Interviewer: The starting design is a 68-residue minibinder: MSKEELKWSLQIYISIYRKLLAAAEEEGDEEEEELYSRESFKKDVLKRFGKGNEELIEKLLEEFYKNE

Its target is a sigma factor-like helix-turn-helix DNA-binding protein from a Demequina species, possibly just one domain of it: MDGMRRHGGWDDALAGVVARRGELVGYASLLVGERWAAQDLVREAIIRTFSRPRAWHDAEVALVAVRGQIMARFVRARRGPMIARATSRLRGVDGEPPAGTATEGPASAITGALWMLDRRQRACVVLRDVDRKSTADIARTVGMGADAVARALDQADTVLAAELSRDLRGAP

The two are predicted to dock like this:
Amino acid sequence: MDGMRRHGGWDDALAGVVARRGELVGYASLLVGERWAAQDLVREAIIRTFSRPRAWHDAEVALVAVRGQIMARFVRARRGPMIARATSRLRGVDGEPPAGTATEGPASAITGALWMLDRRQRACVVLRDVDRKSTADIARTVGMGADAVARALDQADTVLAAELSRDLRGAP
Amino acid sequence: MSKEELKWSLQIYISIYRKLLAAAEEEGDEEEEELYSRESFKKDVLKRFGKGNEELIEKLLEEFYKNE
């Protein structure tokens, strides 16, 4: 253990990230839907980010790095039964959100609609709309060609538009 | 990975877990406390580093938790 990390950047950055982990769980919840799965994804991302010795000058930079690890973990978790189960639950439980899941505002409606997307579509949408990534950056992050990203986004936008139209019309 | 590298990695991991657990305990979030529990930590560490190292890891974890 390096003395620099005990007196400075590493400890302070970790403490700052831990204090704001609720923001990270919110981000992860866009991807996986179940609270425990989102918390586990955040835990894994924090561990991966802070497992390597490096200088941390700013907790905000560390938070951005952890968000990147959350997405990288989600995209690469083809073998995790936990991620596969969470994705399966999003699609396979009943296809209908429980009563009272939609509370208010366009953000709640968009969050609910994201859960109707498949995992590739969801990653692309979150990278575009939350992380503000270009199509080229999205393609690199998810391991897809740019045309495939564009198609995934078009399909996702169609699903999102349909779900938002249903929410605005009300319960039936 | 050498024994010393493994010990150093485990020390980093336990430092992270302890900070997360303390924050979860402060907020009273029992589900989050369970995620950061000693059992969850041990399971994670064995999964990540455990092939060929299980006895060494268990010994090091006992020492780390014994001292804190």
């Amino acid at each position: 253990m390096d003395g620099m990390r005990r007196h400075g950047g590493w400890d302070d950055a970790l403490a700052g990230v831990v204090a704001r982990r609720g923001e990270l769980v919110g981000y992860a919840s866009l991807l996986v839907g179940e609270r425990w799965a989102a918390q586990d994804l955040v835990r894994e991302a924090i561990i991966r980010t802070f497992s390597r010795p490096r200088a941390w000058h700013d907790a905000e930079v560390a938070l951005v790095a952890v968000r990147g690890q959350i997405m990288a973990r989600f995209v690469r978790a083809r073998r995790g039964p936990m991620i596969a189960r969470a994705t399966s639950r999003l699609r396979g439980v009943d296809g209908e959100p429980p009563a009272g899941t939609a509370t208010e505002g366009p953000a709640s409606a968009i969050t609910g609609a994201l859960w109707m997307l498949d995992r590739r579509q969801r990653a692309c949408v979150v990278l575009r709309d939350v992380d503000r990534k270009s199509t080229a950056d999205i393609a690199r992050t998810v391991g897809m060609g740019a045309d495939a990203v564009a198609r995934a986004l078009d399909q996702a936008d169609t699903v999102l538009a349909a779900e938002l139209s249903r929410d605005l019309r009300g319960a039936p | 990975m050498s024994k010393e590298e493994l010990k150093w990695s485990l020390q980093i991991y336990i430092s992270i877990y302890r900070k997360l657990l303390a924050a979860a305990e402060e907020e009273g979030d029992e589900e989050e406390e369970e995620l950061y529990s000693r059992e969850s930590f041990k399971k994670d560490v064995l999964k990540r580093f455990g092939k060929g190292n299980e006895e060494l890891i268990e010994k090091l974890l006992e020492e780390f938790y014994k001292n804190e």

How does the binder sit?

Designer: Its first helix lays Ile12, Tyr13, Ile16, Lys19 and Leu20 across a hydrophobic patch formed by the target's Trp10, Leu14, Val18, Ile47 and Phe50. Binder Tyr17, Leu35 and Tyr36 gather around target Arg43. Salt bridges join binder Glu27 and Glu32 to target Arg21, binder Asp29 and Glu31 to target Arg35, and binder Arg48 to target Glu44. All structures and binding changes here are computed predictions, unconfirmed by measurement.

Interviewer: Each design is compared with the best so far, the reference. What do the binder mutations Ile16Leu, Lys19Arg and Arg48Asn do together?

Designer: They are predicted to impair binding. Ile16 nestles among target Trp10, Leu14, Ile47 and Phe50, while Lys19 lies against target Leu14 and Val18. Reshaping them may spoil that fit, and asparagine cannot keep the salt bridge to target Glu44. The design has no reliable placement, and no single mutation can be blamed.

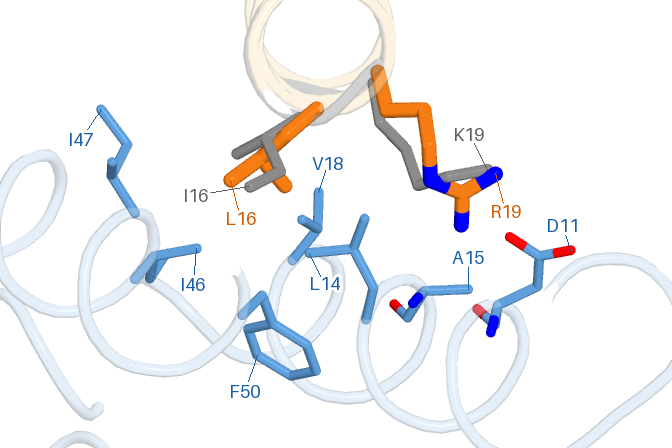
Ile16Leu and Lys19Arg are overlaid on the earlier pose near target Leu14, Val18, Ile47 and Phe50, with old side chains gray, new ones orange and target residues blue. These views use one predicted model apiece and draw its polar contacts as dashes; the text goes by what most predictions agree on, which may be fewer bonds.

Interviewer: What about Tyr36Val, in the second helix?

Designer: It scores below the reference. The tyrosine rests against target Arg43, and valine is probably too short to replace that contact, though how this design docks is uncertain.

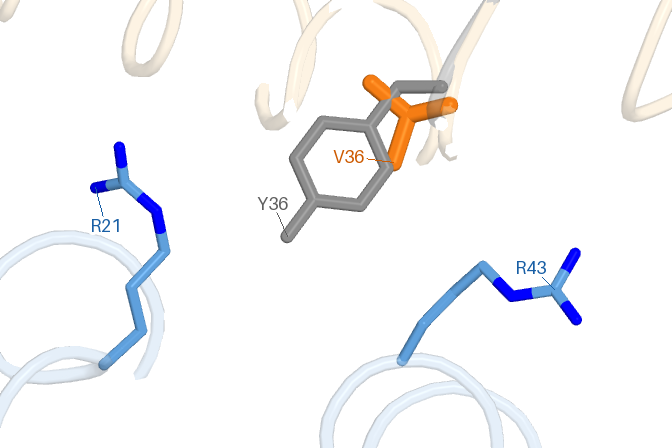
Tyr36Val is overlaid on the earlier pose beside target Arg21 and Arg43.

Interviewer: And Arg48His, in the third helix?

Designer: That is predicted to be harmless, with no gain, so it is not kept. The salt bridge to target Glu44 goes, and the histidine only grazes the target's own Arg48. Binder Ile12 and Ser15 pick up contacts with target Arg6, which may offset the loss.

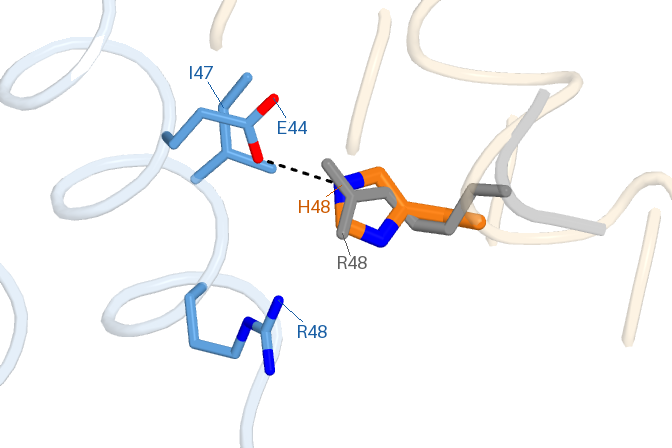
Arg48His is shown with target Glu44, Ile47 and Arg48.

Interviewer: How does Tyr36Phe fare?

Designer: It is predicted to diminish binding. Phenylalanine retains the ring that lies against target Arg43, yet the design cannot be placed with confidence. Both replacements lack tyrosine's hydroxyl, suggesting that it matters, although the starting model shows no hydrogen bond from it to the target.

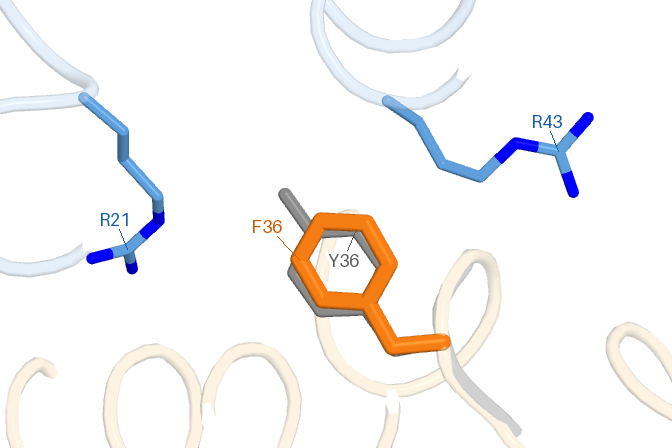
Tyr36Phe appears beside target Arg21 and Arg43.

Interviewer: What happens with Leu35Arg?

Designer: The mutation is predicted to be harmful. Leu35, on the second helix, fits against target Gln39, Asp40 and Arg43. Arginine might pair with that aspartate, but it would also bring bulk and positive charge beside Arg43. This is an inference, since no dependable pose emerges.

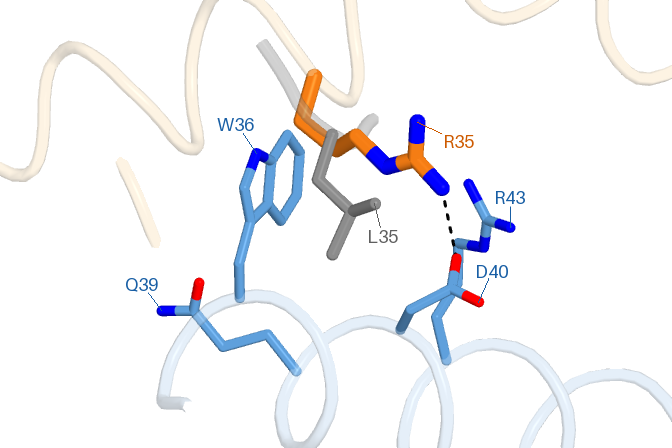
Leu35Arg is shown among target Trp36, Gln39, Asp40 and Arg43.

Interviewer: And Gln11Lys, in the first helix?

Designer: It is predicted to improve binding, and this design becomes the reference. Neither side chain touches the target consistently, so the contacts do not explain the gain.

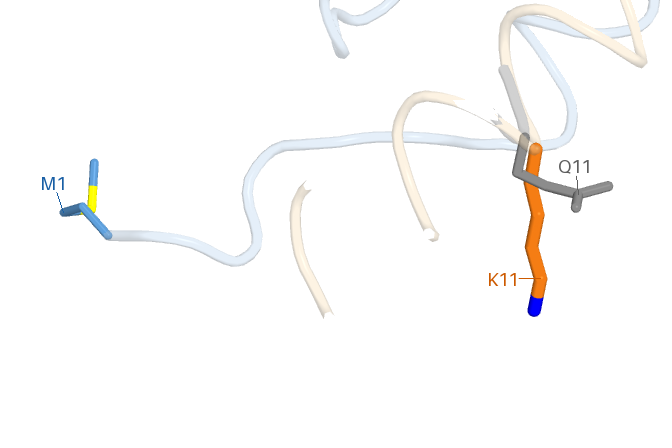
Gln11Lys is shown with target Met1.

Interviewer: With Lys11 in place, what does Glu32Leu do?

Designer: It scores far below the reference. Glu32, on the second helix, lies along target Arg21 and forms a salt bridge with it. Leucine cannot pair with that charge, which may be why the design finds no convincing position on the target.

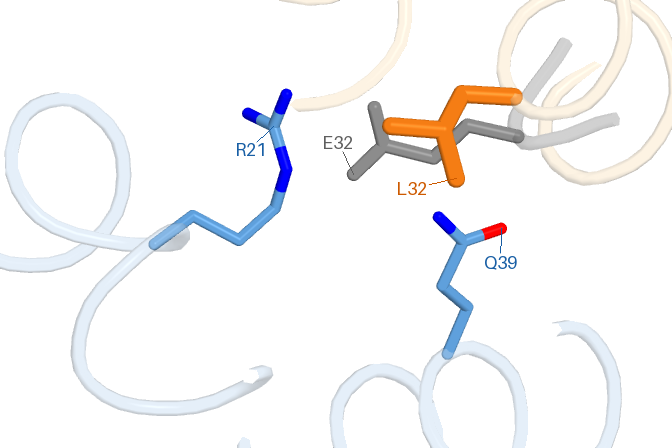
Glu32Leu appears near target Arg21 and Gln39.

Interviewer: What about Ser15Pro, Glu27Trp and Glu31Gln together?

Designer: They are predicted to impair binding severely. In the reference, Ser15 touches target Trp10, Glu27 pairs with target Arg21, and Glu31 meets target Arg35 and Trp36. Proline tends to break a helix, and the other mutations remove charges facing arginines. Any of these could contribute, and the new binding geometry is unresolved.

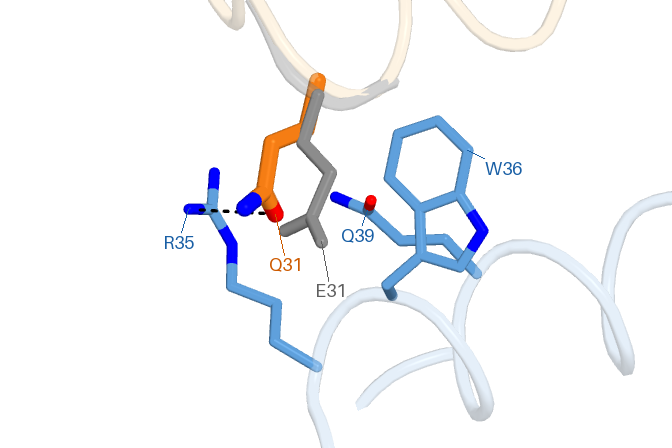
Glu31Gln is shown with target Arg35, Trp36 and Gln39.

Interviewer: How do Lys3Glu and Glu27Asp fare?

Designer: The pair is predicted to boost binding, and both are carried forward. Asp27 is shorter but keeps the salt bridge to target Arg21, while binder position 3 has no lasting contact either way. Elsewhere, binder Trp8 gains packing against target Met4, and binder Ile12 loses it against target Trp10. The credit cannot be divided between the mutations.

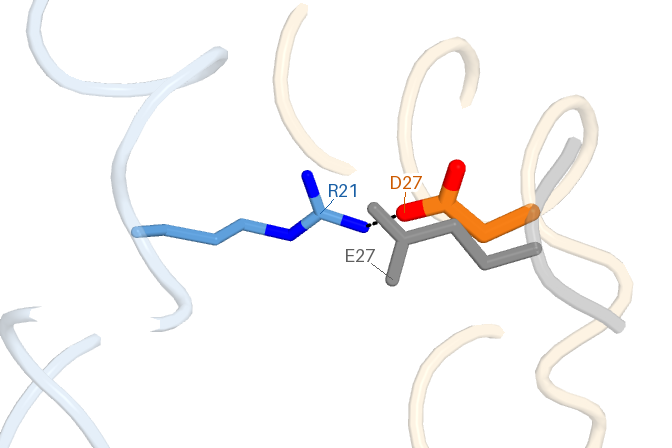
Glu27Asp appears beside target Arg21.

Interviewer: And Phe41Leu, in the third helix?

Designer: This design scores above the reference and replaces it. Neither residue makes steady contact with the target, so the effect may be indirect. Binder Ile12 regains target Trp10, binder Trp8 loses target Met4, and binder Asp44 no longer sits close to target Glu44, possibly easing repulsion between those acids.

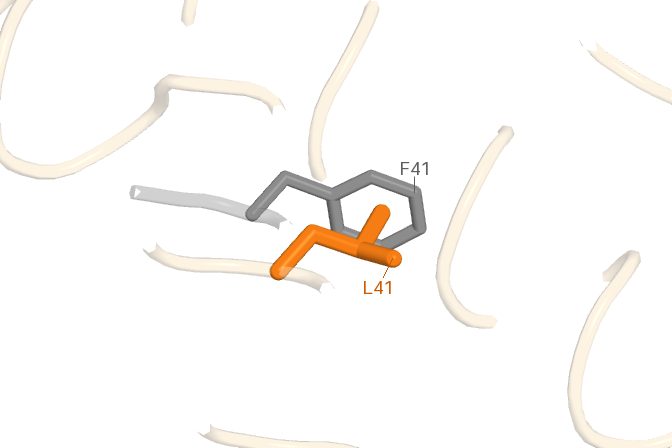
Phe41Leu is shown with no target residue near enough to draw.

Interviewer: What comes of Ile12Val, Tyr17Phe and Glu32Val?

Designer: Together they are predicted to diminish binding sharply. Val12 keeps target Trp10 but loses Ser51. Phe17 still meets target Ile47, but gives up both the hydrogen bond and the packing with target Arg43. Val32 trades the salt bridge to target Arg21 for contact with Gln39. Binder Leu20 gains target Ile46, while binder Asp44 again approaches target Glu44. The lost arginine partnerships are plausible causes, though neither is isolated here.

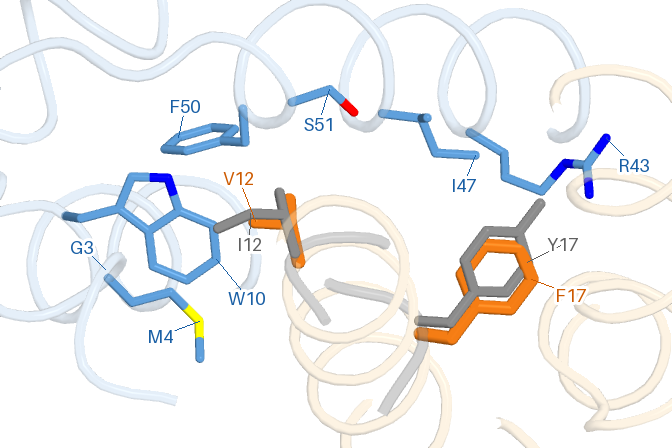
Ile12Val and Tyr17Phe are shown with target Trp10, Arg43, Ile47 and Ser51.

Interviewer: What does Glu31Ile do?

Designer: It scores about level with the reference, which stays. The salt bridge to target Arg35 disappears, but isoleucine still leans on target Trp36. Hydrophobic contact with that ring seems sufficient at this position.

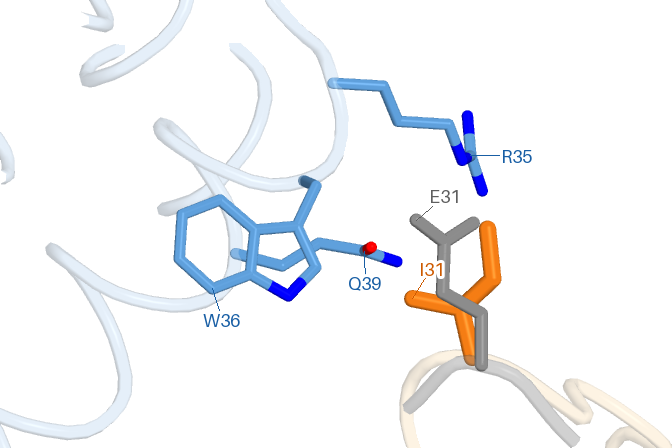
Glu31Ile appears with target Arg35, Trp36 and Gln39.

Interviewer: And Glu31Ile combined with Trp8Lys and Leu21Gly?

Designer: That combination is predicted to be helpful, and all three enter the reference. Ile31 again gives up the salt bridge, but now touches target Gln39 as well as Trp36. In the first helix, Trp8 only brushes target Gly3 and Ser51, and Lys8 has no stable contact, nor does either residue at position 21.

Elsewhere, binder Leu20 gains target Ile46 and binder Arg48 pairs with target Glu44, while packing is lost between binder Ile16 and target Leu14, and between binder Tyr17 and target Arg43. Since Glu31Ile alone is neutral, the gain presumably needs at least one of the other mutations.

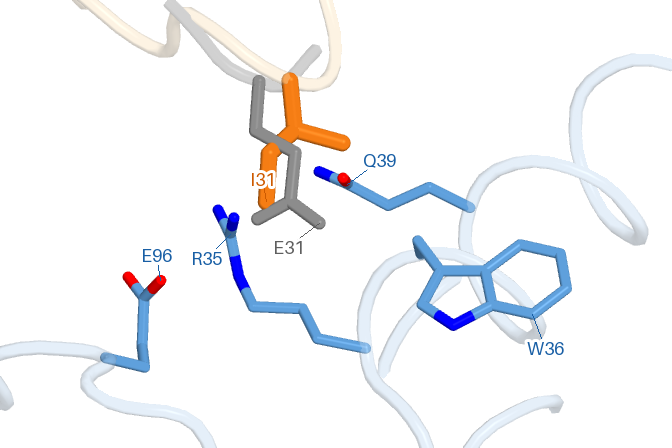
Glu31Ile is shown with target Arg35, Trp36, Gln39 and Glu96.

Interviewer: How does Glu32Leu fare on this reference?

Designer: It is again predicted to be very harmful. Leucine settles against target Gln39, abandoning glutamate's packing and salt bridge with target Arg21. Binder Asp29 also loses its hydrogen bond to target Gln39, and binder Leu35 comes away from target Gln39 and Asp40. Glu32 therefore seems to hold this whole stretch in place.

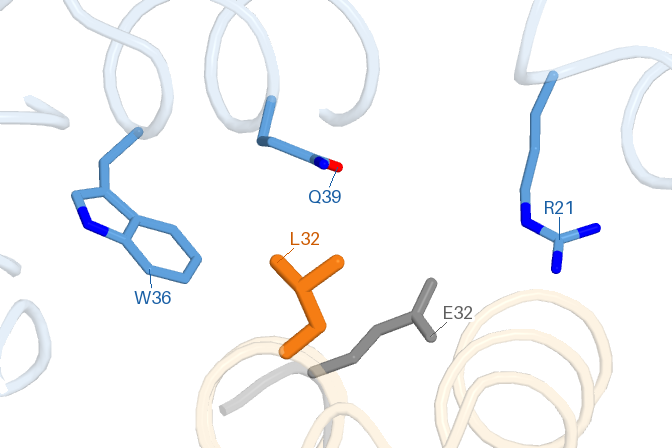
Glu32Leu appears with target Arg21, Trp36 and Gln39.

Interviewer: What about Glu26Ala?

Designer: Predicted binding is essentially unchanged, and the reference stands. Neither residue at this first-helix position engages the target steadily, so unlike its neighbor Asp27, this acid has no salt bridge with the target to lose.

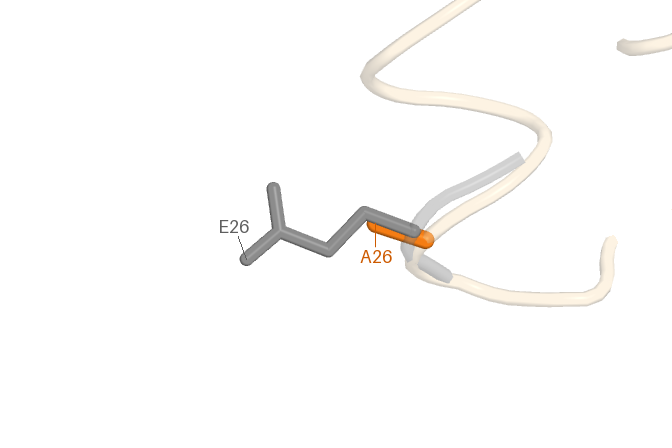
Glu26Ala is shown with no target residue within drawing range.

Interviewer: And Leu10Val with Leu60Tyr?

Designer: The pair is predicted to be harmless but brings no advantage, so it is not adopted. These positions, in the first and fourth helices, lack consistent target contacts before and after.

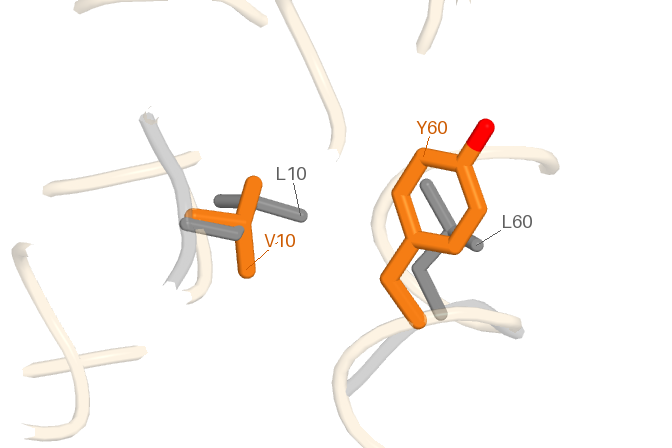
Leu10Val and Leu60Tyr appear with no target residue close enough to include.

Interviewer: What does Leu60Tyr do by itself?

Designer: It scores about the same as the reference and is also left out. The tyrosine, like the leucine, has no lasting contact with the target. This suggests that the paired result does not hide two opposing effects.

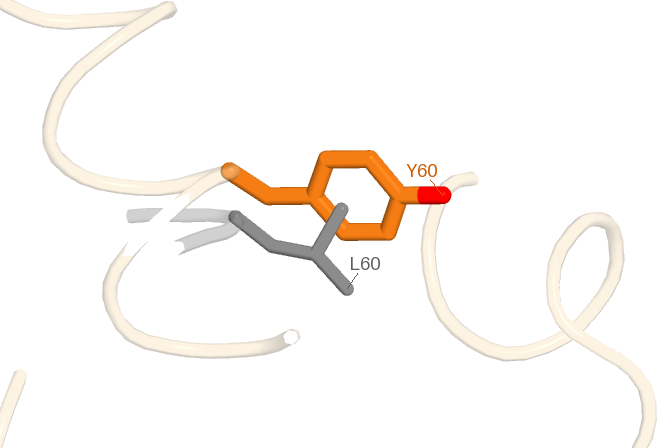
Leu60Tyr is shown without any target residue near enough to draw.

Interviewer: Which design is best overall?

Designer: The one carrying Lys3Glu, Trp8Lys, Gln11Lys, Leu21Gly, Glu27Asp, Glu31Ile and Phe41Leu. It scores far above the start, and its interface is predicted with confidence. Its sequence is: MSEEELKKSLKIYISIYRKLGAAAEEDGDEIEEELYSRESLKKDVLKRFGKGNEELIEKLLEEFYKNE

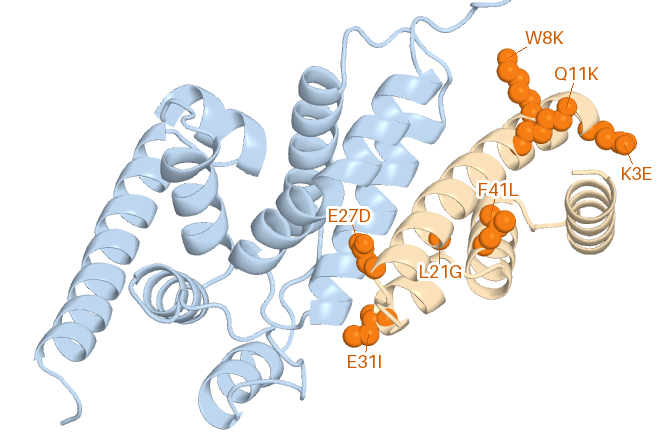
The whole final complex shows the target in pale blue and the binder in pale orange, with side chains that differ from the start as orange spheres.

Interviewer: So what does this target want from a binder?

Designer: The predictions favor a hydrophobic helix face bordered by partners for the target's arginines. Binder Ile12, Tyr13, Ile16 and Leu20 cover the patch around target Trp10, Val18, Ile46, Ile47 and Phe50. The clearest preference is for glutamate at binder position 32, facing target Arg21, which an acid at position 27 also reaches. Around target Arg43, the favored set is binder Leu35, Tyr36 and the hydrogen-bonding Tyr17, though the evidence for Tyr17 is less direct. Binder Asp29 pairs with target Arg35, and position 31 accepts glutamate or isoleucine against target Trp36.

The predictions argue against hydrophobic replacements for binder Glu32, arginine at position 35, valine or phenylalanine at 36, and probably proline within the first helix. Positions without steady target contacts are more forgiving, and some, such as 11 and 41, offer gains in predicted binding.